# Nanobody swaps against a DMP19 family protein

The target, a DMP19 family protein from Luteimonas sp. MC1828: MQDQSQSKDVVAPAYERLALIGGDPLDLDEPFRTVVLADTALGLIGNGGFEYFFESDFPGRPDYSDFAAAFENLGLAYLADGLRELVALFPFQAPHQERERRLIFLASPSSDFGSAASRLNERVWQDSSIDERLQAYGAAA

The starting nanobody: QVQLVESGGGLVQAEGSLRLSCLVSGDVSSNKMMGWYRQAPGKQREFVARIVGNGKTYYADSVRGRFTISKDNSKKTLYLQMGSLQPEDTAVYYCRLYGYGSYWGQGTQVTVSS

Predicted starting complex, target first:
Amino acid sequence: MQDQSQSKDVVAPAYERLALIGGDPLDLDEPFRTVVLADTALGLIGNGGFEYFFESDFPGRPDYSDFAAAFENLGLAYLADGLRELVALFPFQAPHQERERRLIFLASPSSDFGSAASRLNERVWQDSSIDERLQAYGAAA
Amino acid sequence: QVQLVESGGGLVQAEGSLRLSCLVSGDVSSNKMMGWYRQAPGKQREFVARIVGNGKTYYADSVRGRFTISKDNSKKTLYLQMGSLQPEDTAVYYCRLYGYGSYWGQGTQVTVSS
């Protein structure tokens, strides 16, 4: 069934909602929470890979499991699983809260991390379904 | 505020070529991931091509070898060079900027006559 494309965009309204509630994505209800978390992560990954995503900090300091859950909500199980694998390769606890330690590790990562990140980057970069999944999730939920 | 404006569409004969442009206005990093999508009448919008921050490019199978995505960061412009055009390439073509409130352009019509 055809709809007007601008009235069906789910991303801009989700960020508008985020601003209205004070900027913490973990305070968002679904579908806005998933849309914001996934769109933010996918944009960073597209700009510089998972390496760039991990260099970033986010309002509310969501755990990486919050991003993994957002990917699973979109049906992107491989991305959620890959994110969990990469997180497990940090040699310290709670990497989402440890910016300085993350940046030191990312400057010279283990070979396992580098290989896994490279493979996951390539797969997500080639994934033609991402926009469709994001828009469908925001529209249906 | 970011805006995307597509241009360069039009009517072309089969086997012809067109170059689409997408001008990005606003305060945007030059290394942002961008893409082209298209929507033919009665069909869902479909992926055409993507260029990521490190310059790597990816294409739908239906256009691989015929279309080339590129960008000029100094002009803040994304391009789609379309060659060997066929009637099934007829669609409205949309530019996409990813991340932090992802943006779409309003589209430019491409019509390929046999």

The site was largely helical. The nanobody's CDR2 lay against the target's G46 and E122–D127 stretch, while CDR3 met the target's acidic D39 and D131. Numbering is sequential along each chain, not by an antibody scheme. All structures and outcomes here were computed, not measured. Each mutant was made from, and compared with, the baseline: the best design up to that point.

## Mutant 1

R50→W and Y58→S in CDR2, with Y98→W in CDR3, had a beneficial effect on predicted affinity.

W50 kept a hydrogen bond to the target's W125 backbone and lay against its L42, D127 and S128. The smaller S58 gave up target E122 and W125 but still touched Q126. W98 hydrogen-bonded to target D39 instead of D131 and covered G43, where the absent side chain leaves room for a broad ring. No swap could be credited alone, and all three entered the baseline.

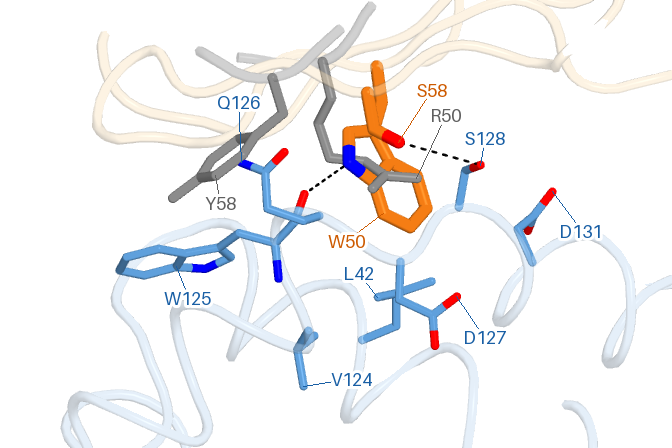
R50→W and Y58→S near target L42 and W125–S128, with old side chains gray, new ones orange and target residues blue. The close-ups each come from a single predicted structure, whose polar contacts are dashed; a bond that most other predictions lack is treated as absent in the text.

## Mutant 2

The binder received W50→R and Y59→I in CDR2, and predicted binding improved greatly.

The restored arginine traded tryptophan's packing on target L42 for hydrogen bonds to the target's V124, W125 and D127 backbone and a salt bridge with D131. Its guanidinium can serve carbonyls and a carboxylate at once, which probably helped. Residue 59 only grazed target S128 before and after, so its share was unclear. This became the baseline.

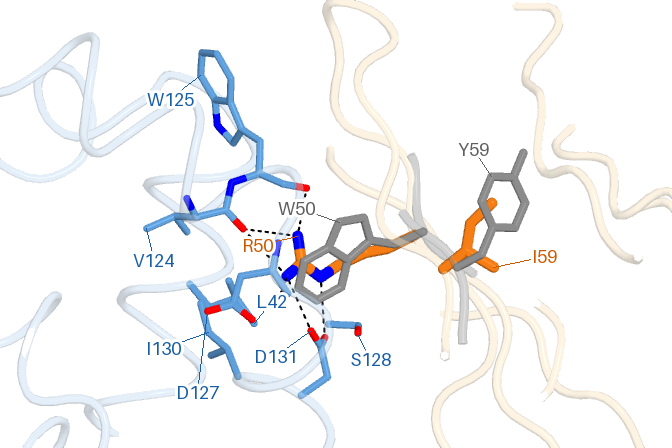
W50→R and Y59→I, with target V124, W125, D127, S128 and D131.

## Mutant 3

The CDR3 mutant Y100→F, G101→T was predicted to engage the target more strongly than the baseline.

Y100 had rested on target L18, T40 and P59. Without the hydroxyl, F100 sat among target T40, L44, F58 and P59, a mostly nonpolar patch that plausibly suits a plain ring. T101 packed against target Y15, which glycine had only brushed. Both swaps were carried forward.

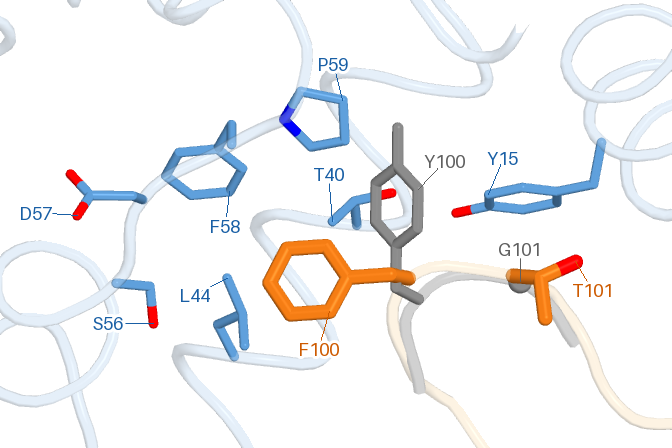
Y100→F and G101→T, with target Y15, T40, L44, F58 and P59.

## Mutant 4

For W98→Y with T101→R in CDR3, predicted binding was much lower.

Y98 stayed over target G43 but hydrogen-bonded to D131 rather than D39. The long R101 found no stable partner where threonine had met target Y15. Binder F100 and S102 also lost contacts, suggesting a less well-seated loop. The baseline stood.

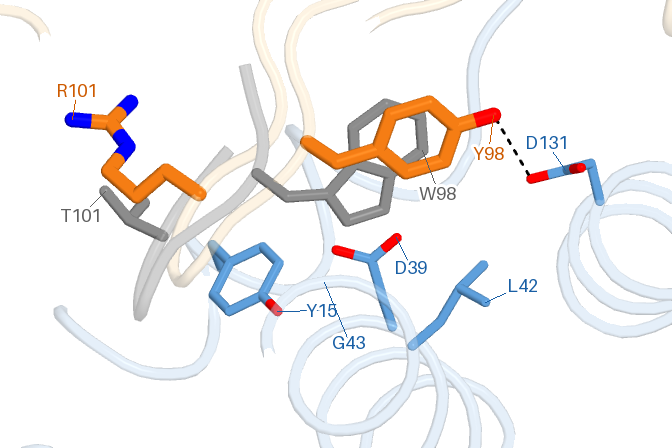
W98→Y and T101→R, with target Y15, D39, G43 and D131.

## Mutant 5

R50→H with G53→N, both in CDR2, came out likely far looser than the baseline.

The mutant could not be placed reliably on the target. Histidine is shorter than arginine and usually neutral, so it may have failed to bridge the target's backbone and D131. Asparagine might also have crowded the backbone hydrogen bond between binder G53 and target G46. Neither was kept.

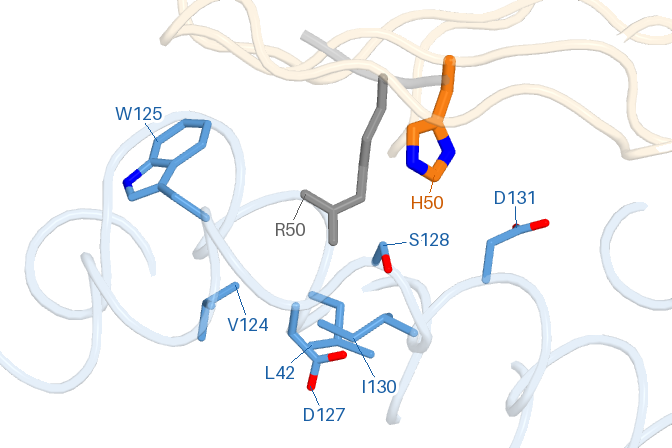
R50→H, with target V124, W125, D127 and D131.

## Mutant 6

S58→Y in CDR2, with F100→Y and T101→G in CDR3, was strongly detrimental to predicted affinity.

These starting residues returned with a shifted pose. Y58 regained target E122 and W125 but lacked serine's hydrogen bond to the S128 backbone. Y100 made no lasting contact, G101 only skimmed target Y15, and the binder's framework released target K8. The CDR3 losses may have outweighed the gains, and the baseline was unchanged.

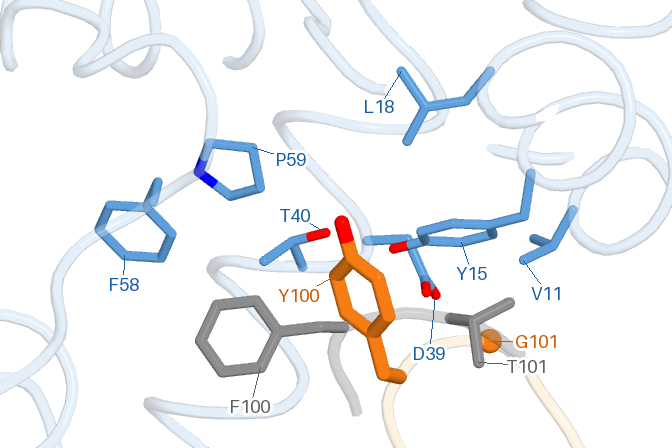
F100→Y and T101→G, with target Y15, T40, F58 and P59.

## Mutant 7

With T57→S in CDR2 and W98→L in CDR3, predicted binding declined sharply.

No dependable pose emerged. T57 had been peripheral, which made position 98 the likelier cause: leucine has neither tryptophan's flat face for target G43 nor its hydrogen-bond donor for D39. The mutant was dropped.

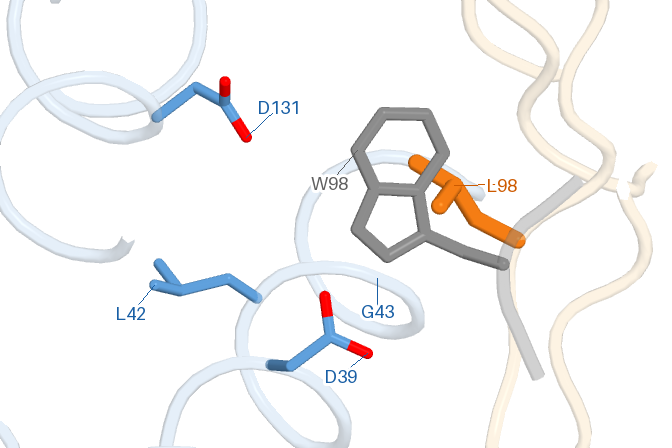
W98→L, with target D39, L42, G43 and D131.

## Mutant 8

The mutant with T57→Y in CDR2 and T101→V and S102→D in CDR3 was predicted to engage far less strongly than the baseline.

Its placement was uncertain. Binder T101 and S102 had both rested on target Y15, and aspartate may have been unwelcome on an already acidic surface. Added bulk at 57 was another possible cause. None was retained.

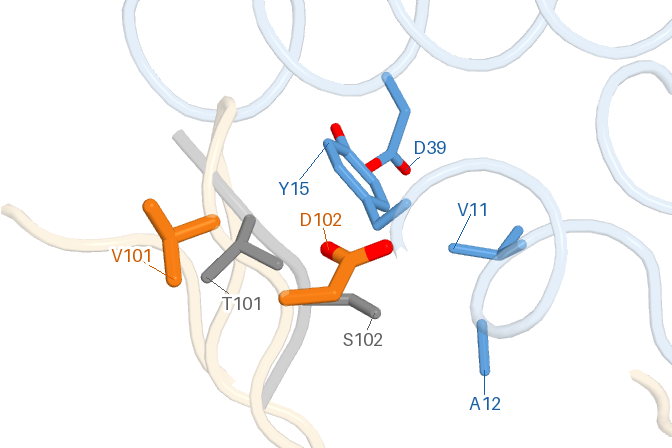
S102→D and T101→V laid onto the baseline's pose, with target V11, A12, Y15 and D39.

## Mutant 9

For the CDR2 pair R50→S and G53→S, expected binding was far lower.

The complex could not be modelled with confidence. Serine lacks the reach and charge that arginine had offered target D131. As in mutant 5, however, G53 changed too, so the two effects could not be separated. The baseline held.

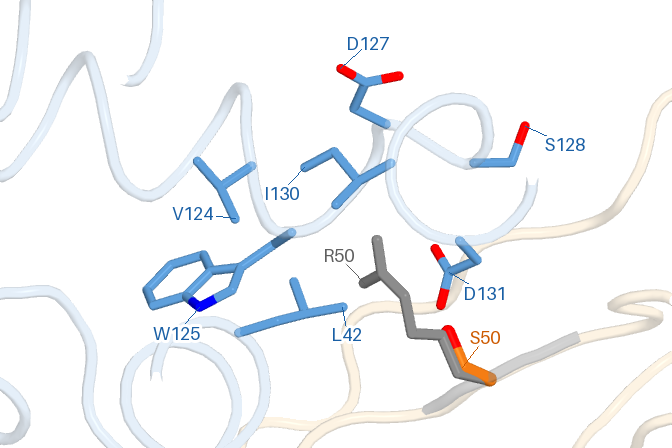
R50→S laid onto the baseline's pose, with target V124, W125, D127 and D131.

## Mutant 10

N31→T in CDR1, with V52→L and N54→V in CDR2, was likely looser than the baseline.

Residue 31 remained marginal. L52 kept valine's contacts with target G46 and W125, while V54 added packing on G48 and W125 and a backbone hydrogen bond to G46. But binder R50 lost its bonds to target V124 and W125, so these local gains may have cost a more valuable anchor. The swaps were discarded.

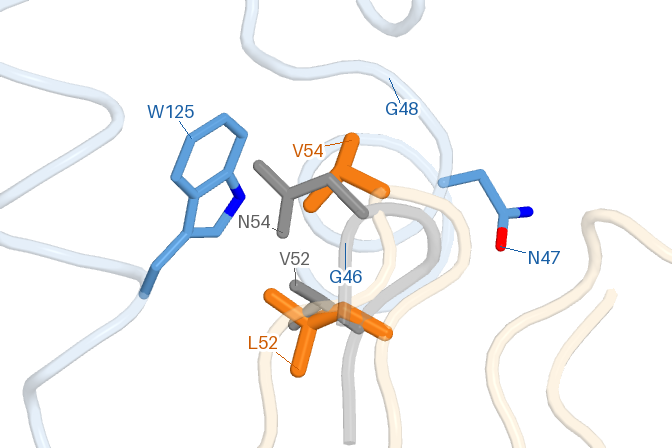
V52→L and N54→V, with target G46, G48 and W125.

## Mutant 11

M33→L in CDR1, R50→K in CDR2 and T101→S in CDR3 had a strongly detrimental predicted effect.

K50 preserved the salt bridge with target D131 but none of arginine's backbone hydrogen bonds, suggesting that charge alone was insufficient. L33 no longer reached target L42, and S101, lacking threonine's methyl, hardly met target Y15. The baseline stayed.

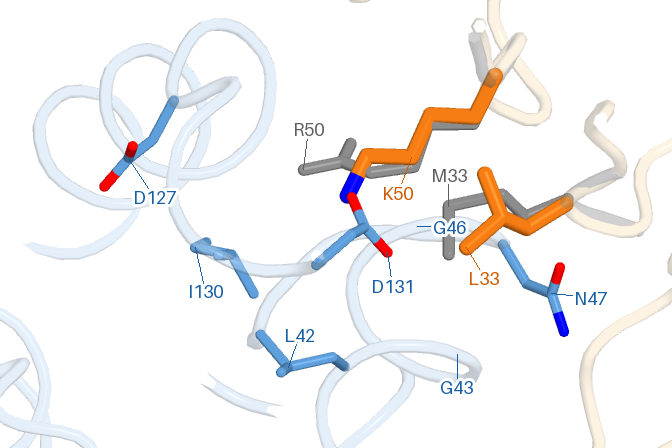
R50→K and M33→L, with target L42, G46, D127 and D131.

## Mutant 12

After V52→I in CDR2 and R96→G in CDR3, predicted binding fell steeply.

No trustworthy pose was found. Glycine removed the side chain that had formed a salt bridge with target D39. That seemed more damaging than an extra carbon beside target W125, though neither swap was tested alone. Both were dropped.

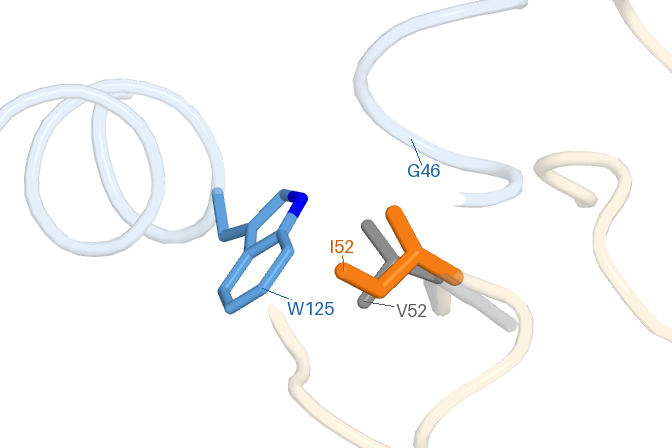
V52→I laid onto the baseline's pose, with target G46 and W125.

## Mutant 13

The mutant combining R50→Y and V52→L in CDR2 with W98→R in CDR3 was expected to engage much more weakly than the baseline.

Its binding mode was unresolved. Tyrosine could not supply the charge for target D131, and arginine at 98, though attractive near target D39, may have been a poor substitute for a ring over G43. The baseline remained.

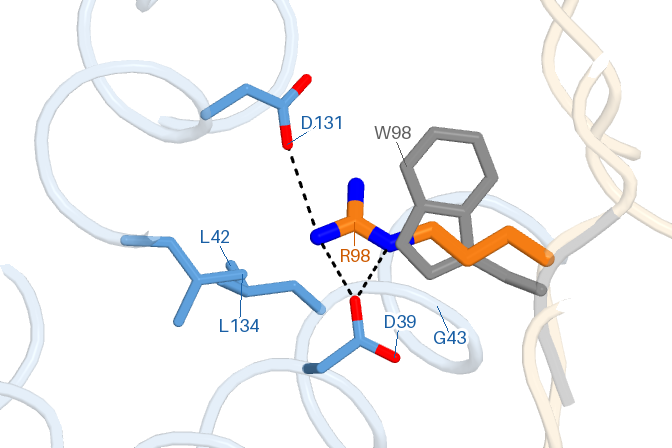
W98→R, with target D39, G43, D131 and L134.

## Mutant 14

For W98→Y with T101→I in CDR3, predicted binding was lower.

As in mutant 4, Y98 turned from target D39 to D131, and binder F100 and S102 lost target P59 and Y15, respectively. I101 made no persistent contact despite being hydrophobic. The repeated losses hinted that tyrosine, or a larger residue at 101, unsettled the loop. Neither was adopted.

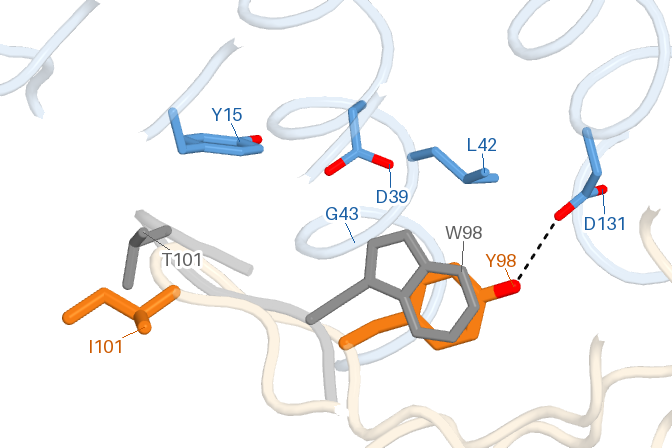
W98→Y and T101→I, with target Y15, D39, G43 and D131.

## Mutant 15

N54→Q in CDR2 with S102→V in CDR3 came out likely looser than the baseline.

Both gained contact: Q54 packed on target W125, which asparagine had only grazed, and V102 spread from target Y15 to V11 and A12. Yet binder W98 lost its packing on target D39, F100 left P59, and R45 lost its backbone bond to K8. Those losses perhaps cost more, and the baseline was kept.

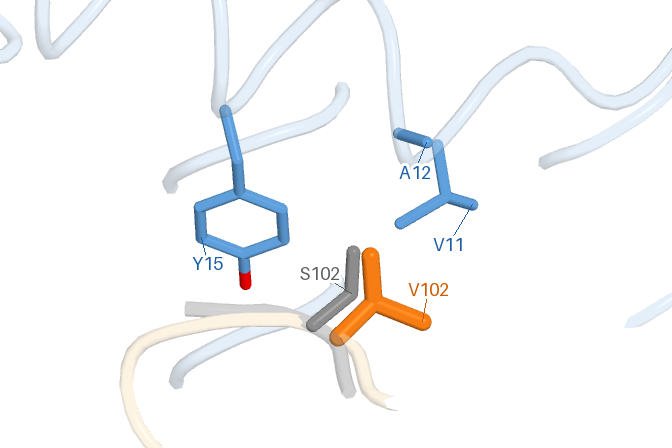
S102→V, with target V11, A12 and Y15.

## Mutant 16

R96→I with F100→Y, both in CDR3, was very detrimental to predicted affinity.

The mutant had no convincing pose. Isoleucine could not pair with target D39, and tyrosine returned a hydroxyl to the ring at the target's nonpolar patch. Either could have contributed, and neither was carried forward.

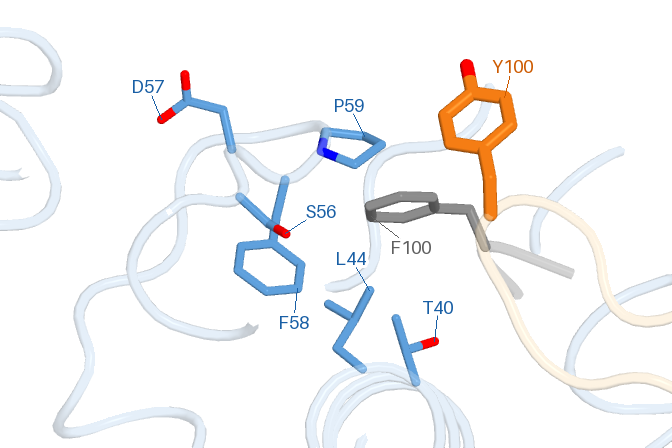
F100→Y laid onto the baseline's pose, with target T40, L44, F58 and P59.

## Mutant 17

The binder received K32→N in CDR1, V52→P in CDR2 and G99→S in CDR3, and predicted binding declined greatly.

Residue 32 still only brushed target N47, P52 kept target G46 and W125, and S99 lost glycine's faint contacts. Elsewhere, the framework released target K8, and binder R50 lost target V124. The local contacts explained little, though adding proline or removing glycine can reshape a loop. The baseline was retained.

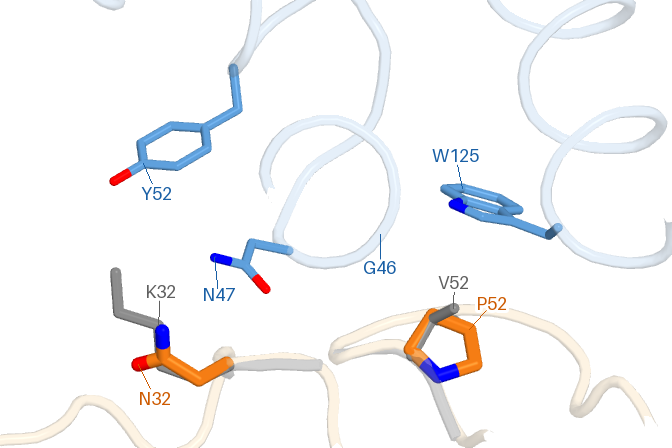
V52→P and K32→N, with target G46, N47 and W125.

## Final design

Mutant 3 was the best overall, with a confidently modelled interface and far better predicted binding than the start. It carried Y58→S, Y59→I, Y98→W, Y100→F and G101→T.

Final sequence: QVQLVESGGGLVQAEGSLRLSCLVSGDVSSNKMMGWYRQAPGKQREFVARIVGNGKTSIADSVRGRFTISKDNSKKTLYLQMGSLQPEDTAVYYCRLWGFTSYWGQGTQVTVSS

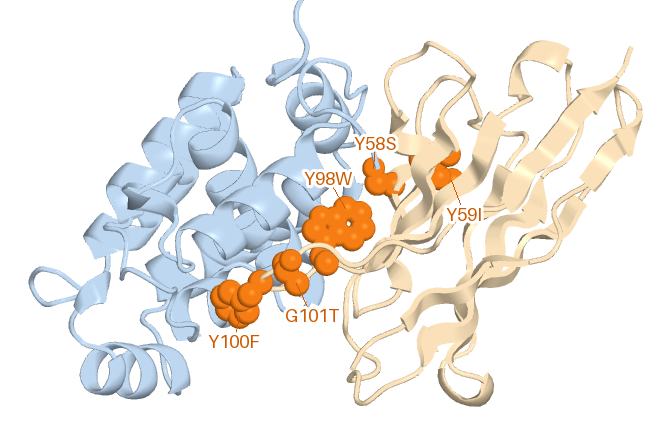
The final complex, with the target pale blue, the binder pale orange and side chains differing from the start as orange spheres.

## What the target wants

The predictions favored arginines facing the target's acids: binder R96 for D39, and R50 for D131 and the nearby backbone. In CDR3 they favored W98 over target D39 and G43, a plain F100 ring in the L44/F58/P59 patch, and compact T101 and S102 against Y15.

Support came from binder M33, V52 and G53 around target G46, a small polar S58 beside target S128, and framework Q44 and R45 at target K8 and D9.

The predictions argued against replacing R50, even with lysine, removing the charge at 96, exchanging W98 or enlarging 101. Extra packing at 54 or 102 did not pay when established contacts loosened. Since every mutant combined swaps, these preferences remain inferences.